Side-chain requirements for an antibody Fv against an AraC-family regulator

The site on this alphaproteobacterial AraC-family transcriptional regulator poses a mixed chemical problem: its helices and loops set arginines among aromatic, aliphatic and backbone surfaces, so a binder must accommodate charge and nonpolar groups side by side. All structures and binding effects described here were computed, and none was measured in the laboratory.

Target sequence: MGTVCEAIYADPADPRGSEAWGAELGMSGRTLARRFEAELGMSFRSWRRRLRLFKAIELLGGGMDVTQTAMELGYGSSSAFIYAFRTDMGCGPQTYMRGRMMSLVTR

Starting Fv: VH: EVQLVESGGGLVQPGGSLRLSCATSGYTDDDPQTHWMRQAPGKGLEWVAGIWDFIGIISYADSVKGRFTISVDKSKNTLYLQMNSLRAEDTAVYYCARLEAEVEGYEIIETVVWGQGTLVTVSS VL: DIQMTQSPSSLSASVGDRVTITCRASQDIFYFLNWYQQKPGKAPKLLIYYASNLASGVPSRFSGSGSGTDYTLTISSLQPEDFATYYCQQPDGRVRTFGAGTKVEIK

A model of the two together, with the target as the first chain:
């Protein structure tokens, strides 16, 4: 599973799911999913969502706009990315970054 | 398939306490959003509290802040609502709900699962 | 907190009628608006999420639209099973709010 994690870390937009990665590694998608969960302690889908969220915060913090960030992370649109971000964070990426920037300014 | 079962409702006097449980069965996402909602008899729906477990954030409706505590025990797949200092206006059917959202490319898929509810009656 | 004003509070309609229910938010909610259906003695059922997306298993006669502060649920041809109470809900931010509900009754 280290190969899968390294590839996705290098390219968070990689669209390959468990079946595609299983085919790449010579095993069934079910077998890969089971091994991934056993080794990483969470599902492949949850792990990738966590990675993408943390990368989103990093990219936005570095000044990348919301649209470009969405594309870098494999979302088809800014709306899809904003929805995912709000679902996980409880607020949108622009609101999150505005609050963070205000904190930096007042310190 | 995910199922939610609430328990712990009942009759309690004003000022009393009650703990509601919401047991989850079936396959579940590792980082769900989980919520408590309530509905007073003959009234509309009201959101009570929620957990965004992935980022460790908890939020409450103003009407219950300081009196209610939401928590989750991941080892038991169980959501709790500790209700203290209960009032007559807290009388309601309490529902737990679990939200899962999936975003792949352009597709947004949201699934919300509700329990069947547990009745809490706060009366002298 | 975001206030949700739902109208009408009730309506009477016949099978086959086109029914429209509106929901107005106290501020822009950027399409983060869900619609629920509730029948007596039952838990609510998600109909529409993100303003216009049909939930799994929901008939195509249900549709959602709107933007900004104003959103609409439409039932294109009312069926006997559609007599219920309908709620809008804004899931935006970390405080959720419901509209007061619209009861759809047989004329």
């Amino acid at each position: 599973m280290g190969t899968v994690c390294e590839a996705i870390y290098a390219d968070p937009a990689d669209p390959r799911g468990s079946e595609a990665w299983g085919a790449e590694l010579g095993m069934s998608g079910r077998t890969l999913a089971r091994r991934f969960e056993a080794e990483l302690g969470m599902s492949f889908r949850s792990w990738r969502r966590r990675l993408r969220l943390f990368k989103a915060i990093e990219l936005l913090g570095g000044g990348m706009d919301v649209t470009q960030t969405a594309m870098e992370l494999g979302y088809g649109s800014s709306s899809a990315f904003i929805y995912a971000f709000r679902t996980d964070m409880g607020c949108g990426p622009q609101t999150y970054m505005r609050g963070r920037m205000m904190s930096l300014v007042t310190r | 398939e995910v199922q939610l079962v609430e328990s712990g409702g009942g009759l309690v006097q004003p000022g009393g306490s009650l703990r509601l449980s919401c047991a989850t069965s079936g396959y579940t996402d590792d980082d769900p959003q989980t919520h408590w909602m309530r509905q007073a008899p003959g009234k509309g729906l009201e959101w009570v509290a929620g957990i965004w477990d992935f980022i460790g954030i908890i939020s409450y409706a103003d009407s219950v802040k300081g009196r209610f505590t939401i928590s989750v025990d991941k080892s038991k797949n169980t959501l709790y609502l500790q209700m203290n200092s209960l009032r007559a206006e807290d009388t309601a059917v309490y529902y737990c709900a679990r939200l899962e959202a999936e975003v792949e490319g352009y597709e947004i898929i949201e699934t919300v699962v509700w329990g069947q509810g547990t009745l809490v009656t706060v009366s002298s | 907190d975001i206030q949700m004003t739902q109208s009408p509070s009730s309506l009477s309609a016949s099978v086959g009628d086109r029914v429209t229910i509106t929901c107005r938010a106290s501020q822009d909610i950027f399409y983060f608006l869900n619609w629920y259906q509730q029948k007596p003695g039952k838990a609510p059922k998600l109909l529409i999420y993100y303003a216009s997306n049909l939930a799994s298993g929901v008939p195509s006669r249900f549709s959602g639209s709107g933007s900004g502060t104003d959103y609409t649920l439409t039932i294109s041809s009312l069926q006997p099973e559609d007599f219920a109470t309908y709620y809008c809900q804004q899931p935006d931010g970390r405080v959720r709010t419901f509209g007061a509900g619209t009861k759809v009754e047989i004329k």

HC and LC denote the binder's heavy and light chains, each numbered sequentially.

1. With LC D92→E in place, the binder was predicted to outperform the starting design. Glutamate kept this CDR-L3 position's salt bridge to target R86 and also lay against the arginine, probably thanks to its extra methylene. HC A101 and V103 gained contact with target Y83. The edit was carried forward.

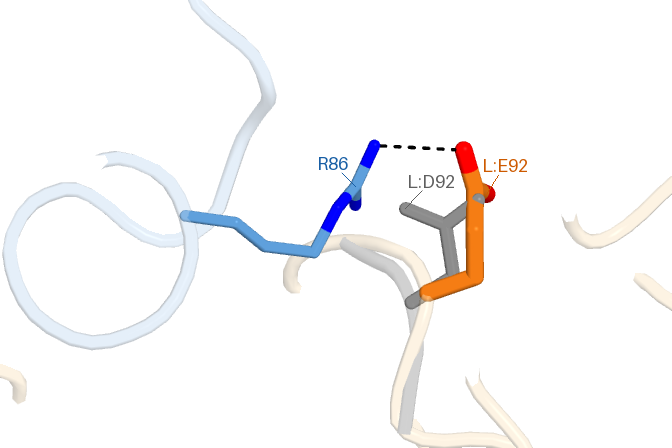
LC D92→E beside target R86, with the old side chain gray, the new one orange and target residues blue. These views use one predicted model apiece and draw its polar contacts as dashes; some don't hold up in repeat predictions, and the text doesn't count them.

2. When HC Q33→R/Y106→T/I108→V was applied, predicted binding weakened greatly. Q33 in CDR-H1 had hydrogen-bonded to the backbone of target T87, while Y106 and I108 in CDR-H3 had rested against target G76 and Y83, respectively. The variant could not be placed reliably, leaving the cause unresolved.

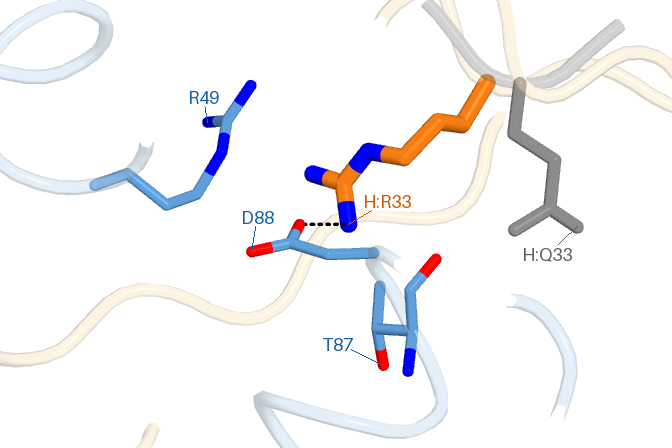
HC Q33→R with target R49, T87 and D88.

3. The single edit LC F32→L weakened the predicted interaction. Leucine in CDR-L1 still met target I82, Y83 and R86, but may have covered them less well than a flat ring. Elsewhere, the backbone of HC A101 lost its hydrogen bond to target R49.

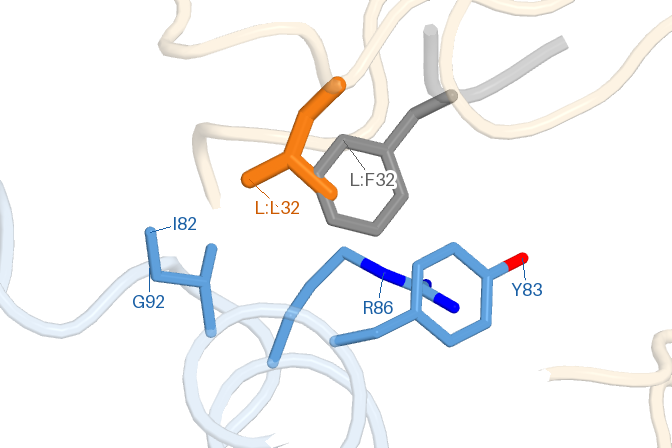
LC F32→L with target I82, Y83, R86 and G92.

4. In our computational screen, HC I55→M/HC Y106→H/LC Y49→N was predicted to weaken binding. Methionine in CDR-H2 reached beyond target M89 to target L53 and F54, histidine added a hydrogen bond to the target G76 backbone, and LC framework position 49 still only grazed target Y83. These gains did not explain the decline, although HC V103 lost contact with target Y83.

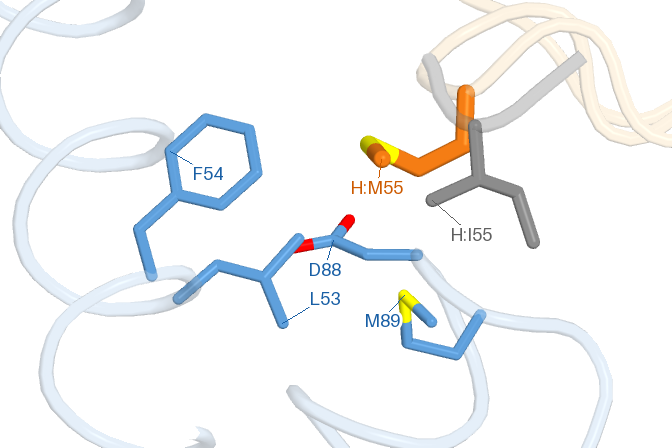
HC I55→M with target L53, F54, D88 and M89.

5. For the HC F54→D/HC G105→D/LC Y49→K variant, predicted affinity fell far below that of the best design so far. No dependable pose emerged. F54 in CDR-H2 had lain against target R50, L53 and D88, and G105 had formed a backbone hydrogen bond with target G76. A carboxylate near target D88 or a side chain replacing glycine could have been disruptive, but neither was tested alone.

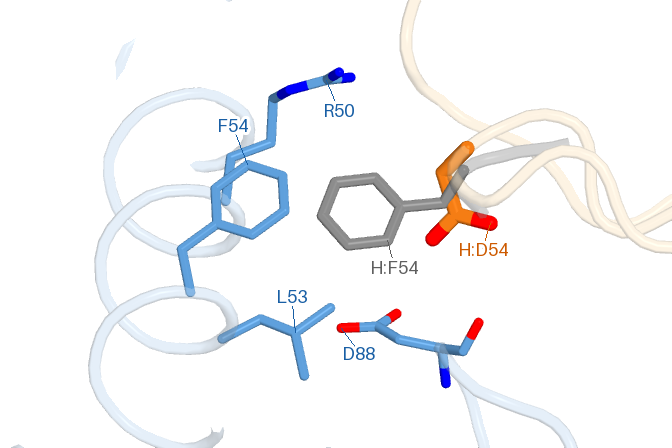
HC F54→D, laid onto the earlier design's pose, with target R50, L53, F54 and D88.

6. With HC Q33→Y/HC E102→T/LC E92→Q in place, the binder was predicted to do much worse than the best design so far. The edits replaced the hydrogen-bonding partner of target T87 and the acids paired with target R45 and R86. Lost charge pairing was a plausible contributor, though the modelled complex was too uncertain to confirm it.

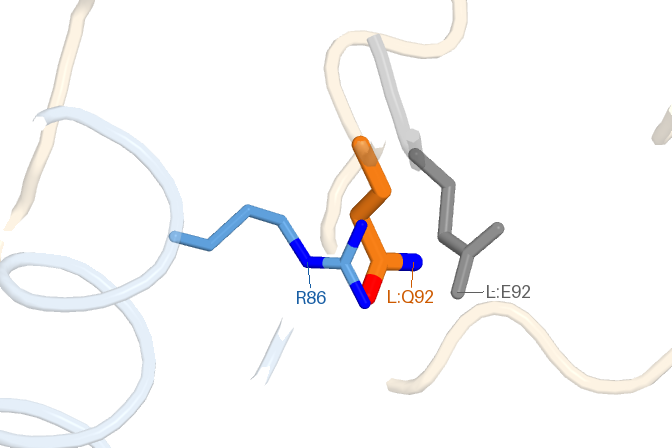
LC E92→Q, laid onto the earlier design's pose, with target R86.

7. When HC D29→L/HC D30→E/LC Y49→P was applied, predicted binding weakened. In CDR-H1, position 29 made no lasting contact, and position 30 exchanged contact with target M42 for a hydrogen bond to target S43. Proline remained marginal to target Y83. Losses elsewhere may have mattered more: HC A101 released target R49 and Y83, and LC Y50 lost a hydrogen bond to target S79.

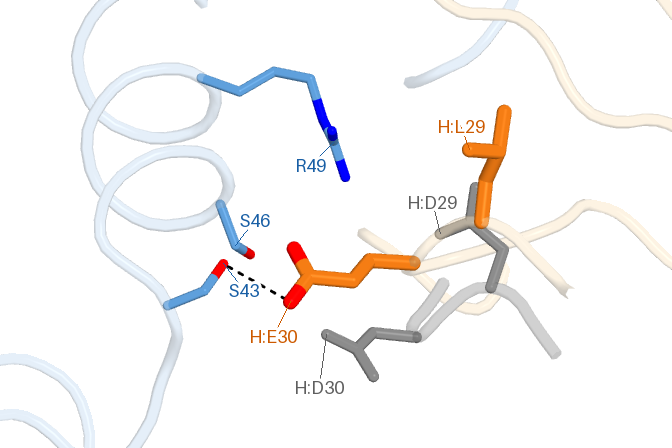
HC D30→E and D29→L, with the old binder laid onto the new pose, near target S43, S46 and R49.

8. The combination HC F54→L/HC L99→E/LC Y31→K strengthened the predicted interaction. L99 in CDR-H3 had only brushed target T87, whereas glutamate formed a salt bridge with target R86. L54 gave up target L53 but reached target S46 and R49, and its backbone hydrogen-bonded to target R50. LC position 31 stayed clear of the target. The new ion pair was an attractive but unproven explanation, and all three edits were carried forward.

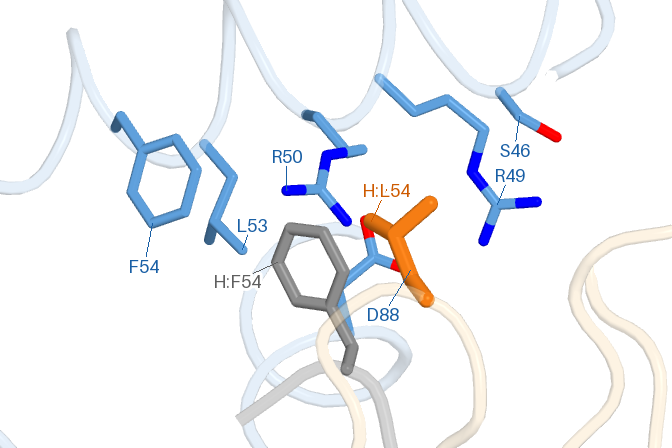
HC F54→L with target S46, R49, R50, L53, F54 and D88.

9. HC L54→F/HC Y106→D/LC G93→T was predicted to strengthen binding further. The restored phenylalanine left target S46 and regained target L53, keeping the contact with R49 and the backbone hydrogen bond to R50. D106 touched target G76 as tyrosine had, and T93 in CDR-L3 remained peripheral to target G90 and C91. Better nonpolar contact or added negative charge near a basic surface might have helped. This became the best design so far.

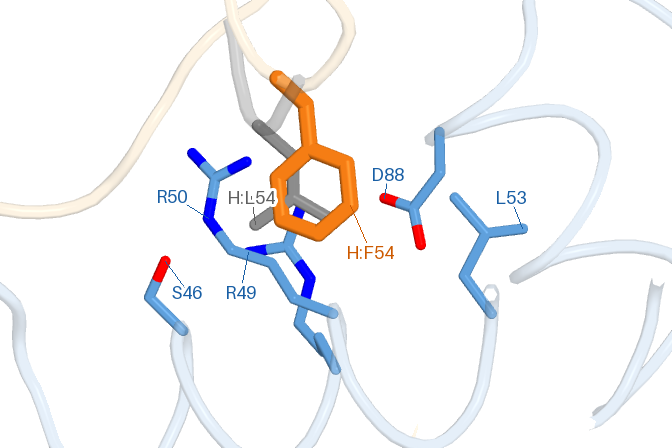
HC L54→F with target S46, R49, R50, L53 and D88.

10. For the HC D31→I/HC E99→H/LC Y49→F variant, predicted affinity fell steeply. D31 in CDR-H1 had hydrogen-bonded to target S46 and paired with target R50; isoleucine could do neither. E99, by now only loosely touching target R86, gave way to a histidine skimming target Y83, while F49 preserved tyrosine's contact with that ring. Losing D31 was the likeliest cause, though it was not isolated.

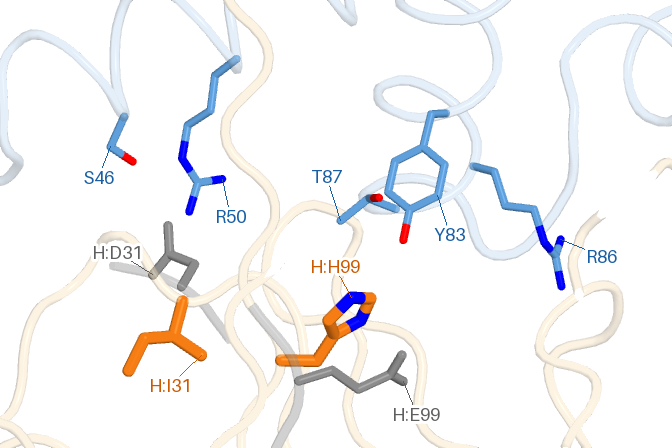
HC D31→I and E99→H with target S46, R50, Y83, R86 and T87.

11. With LC E92→L/T93→S/R96→K in place, the binder was predicted to underperform the best design so far. E92 had come to hydrogen-bond with target T95 and the target G92 backbone, and leucine lost those bonds, which probably accounted for the decline. S93 remained peripheral, and K96, like arginine, held a positive charge near target R86.

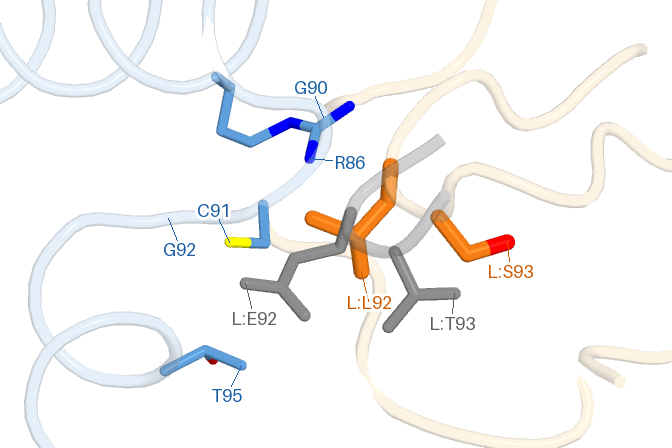
LC E92→L and T93→S with target R86, G90, C91, G92 and T95.

12. When HC E102→R was applied, predicted binding persisted essentially unchanged. This CDR-H3 glutamate now hardly reached target R45, so the reversal sacrificed little. Arginine lay against R45 despite their like charges, and HC E99 recovered its salt bridge to target R86. The edit was not retained.

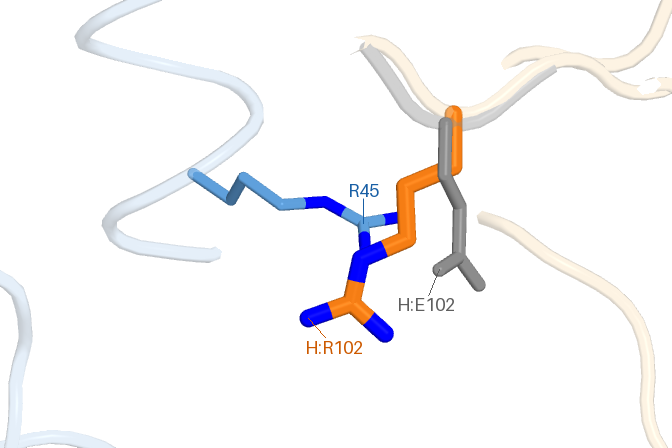
HC E102→R beside target R45.

13. The combination HC D30→N/W52→N/E99→R greatly weakened the predicted interaction. Position 30 stayed at the fringe of target S43. W52 in CDR-H2 had covered target G90, whereas asparagine hydrogen-bonded to the target D88 backbone. R99 grazed target Y83 and T87. Losing the broad indole and replacing an acid near target R86 with a base could both have contributed.

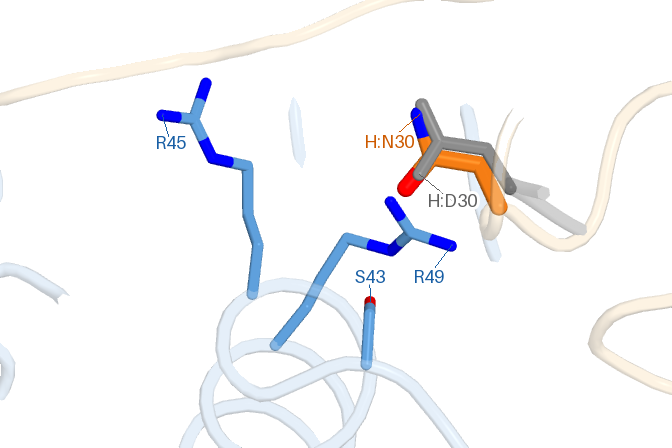
HC D30→N with target S43, R45 and R49.

14. HC D30→E/HC F54→L/LC Y50→R was predicted to weaken binding. E30 gained a hydrogen bond to target S43, and L54 again traded target L53 for S46. Y50 in CDR-L2 had lain against target S79 and Y83, but arginine scarcely reached S79. Since leucine had featured in the improvement of round 8, the lost tyrosine was a reasonable suspect, although HC Q33 and A101 also released target T87.

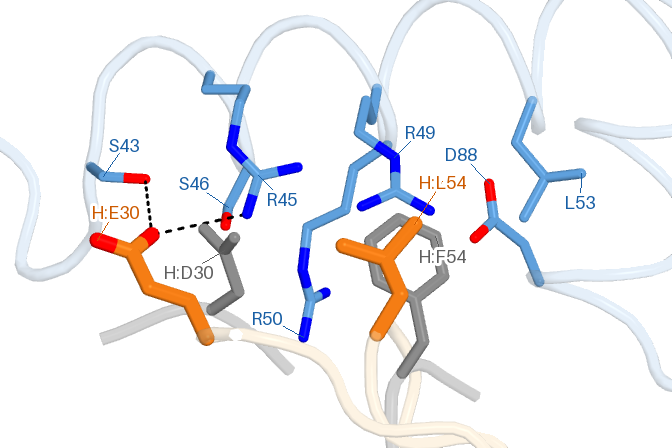
HC F54→L and D30→E with target S43, R45, S46, R49, R50, L53 and D88.

15. For the LC Y50→M variant, predicted affinity fell sharply, even though HC E99 regained its salt bridge to target R86. Methionine kept contact with target Y83 but lost S79. As a lone edit, it suggested that a flexible chain could not replace a ring spanning both residues.

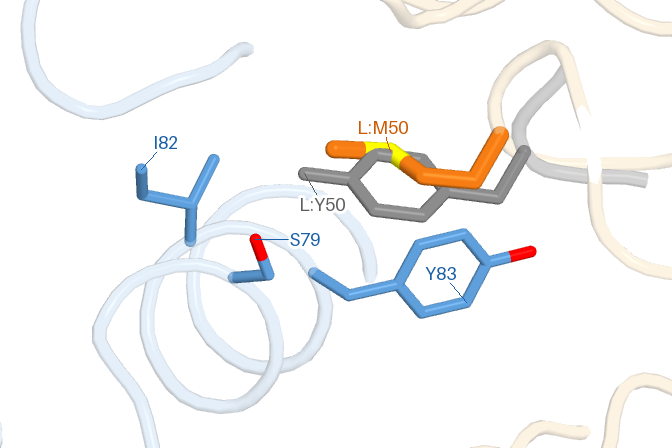
LC Y50→M with target S79, I82 and Y83.

The best design overall came from round 9 and differed from the start by HC L99→E/Y106→D and LC Y31→K/D92→E/G93→T. It was predicted to bind far better than the starting Fv, with moderate confidence in the modelled interface.

Final Fv: VH: EVQLVESGGGLVQPGGSLRLSCATSGYTDDDPQTHWMRQAPGKGLEWVAGIWDFIGIISYADSVKGRFTISVDKSKNTLYLQMNSLRAEDTAVYYCAREEAEVEGDEIIETVVWGQGTLVTVSS VL: DIQMTQSPSSLSASVGDRVTITCRASQDIFKFLNWYQQKPGKAPKLLIYYASNLASGVPSRFSGSGSGTDYTLTISSLQPEDFATYYCQQPETRVRTFGAGTKVEIK

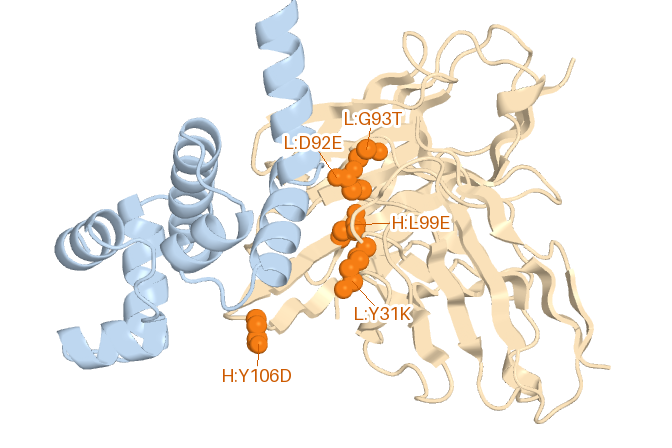
The final complex, with the target pale blue, the binder pale orange and side chains differing from the start as orange spheres.

For this target, the predictions favor aromatic cover around target Y83 and acids facing its polar and basic groups. Single edits support tyrosine at LC 50, phenylalanine at LC 32 and glutamate over aspartate at LC 92, near target R86, G92 and T95. Combined edits suggest, less firmly, aspartate at HC 31 for target S46 and R50, glutamate at HC 99 near target R86, tryptophan at HC 52 over target G90, and a large nonpolar residue, preferably phenylalanine, at HC 54. They also favor keeping HC Q33 and G105, which bond to the target backbone, whereas HC 102 tolerated charge reversal. The predictions argue against replacing the LC 32 and 50 rings with flexible nonpolar chains, removing the acids at HC 31, HC 99 and LC 92, or assuming that an added contact means tighter binding.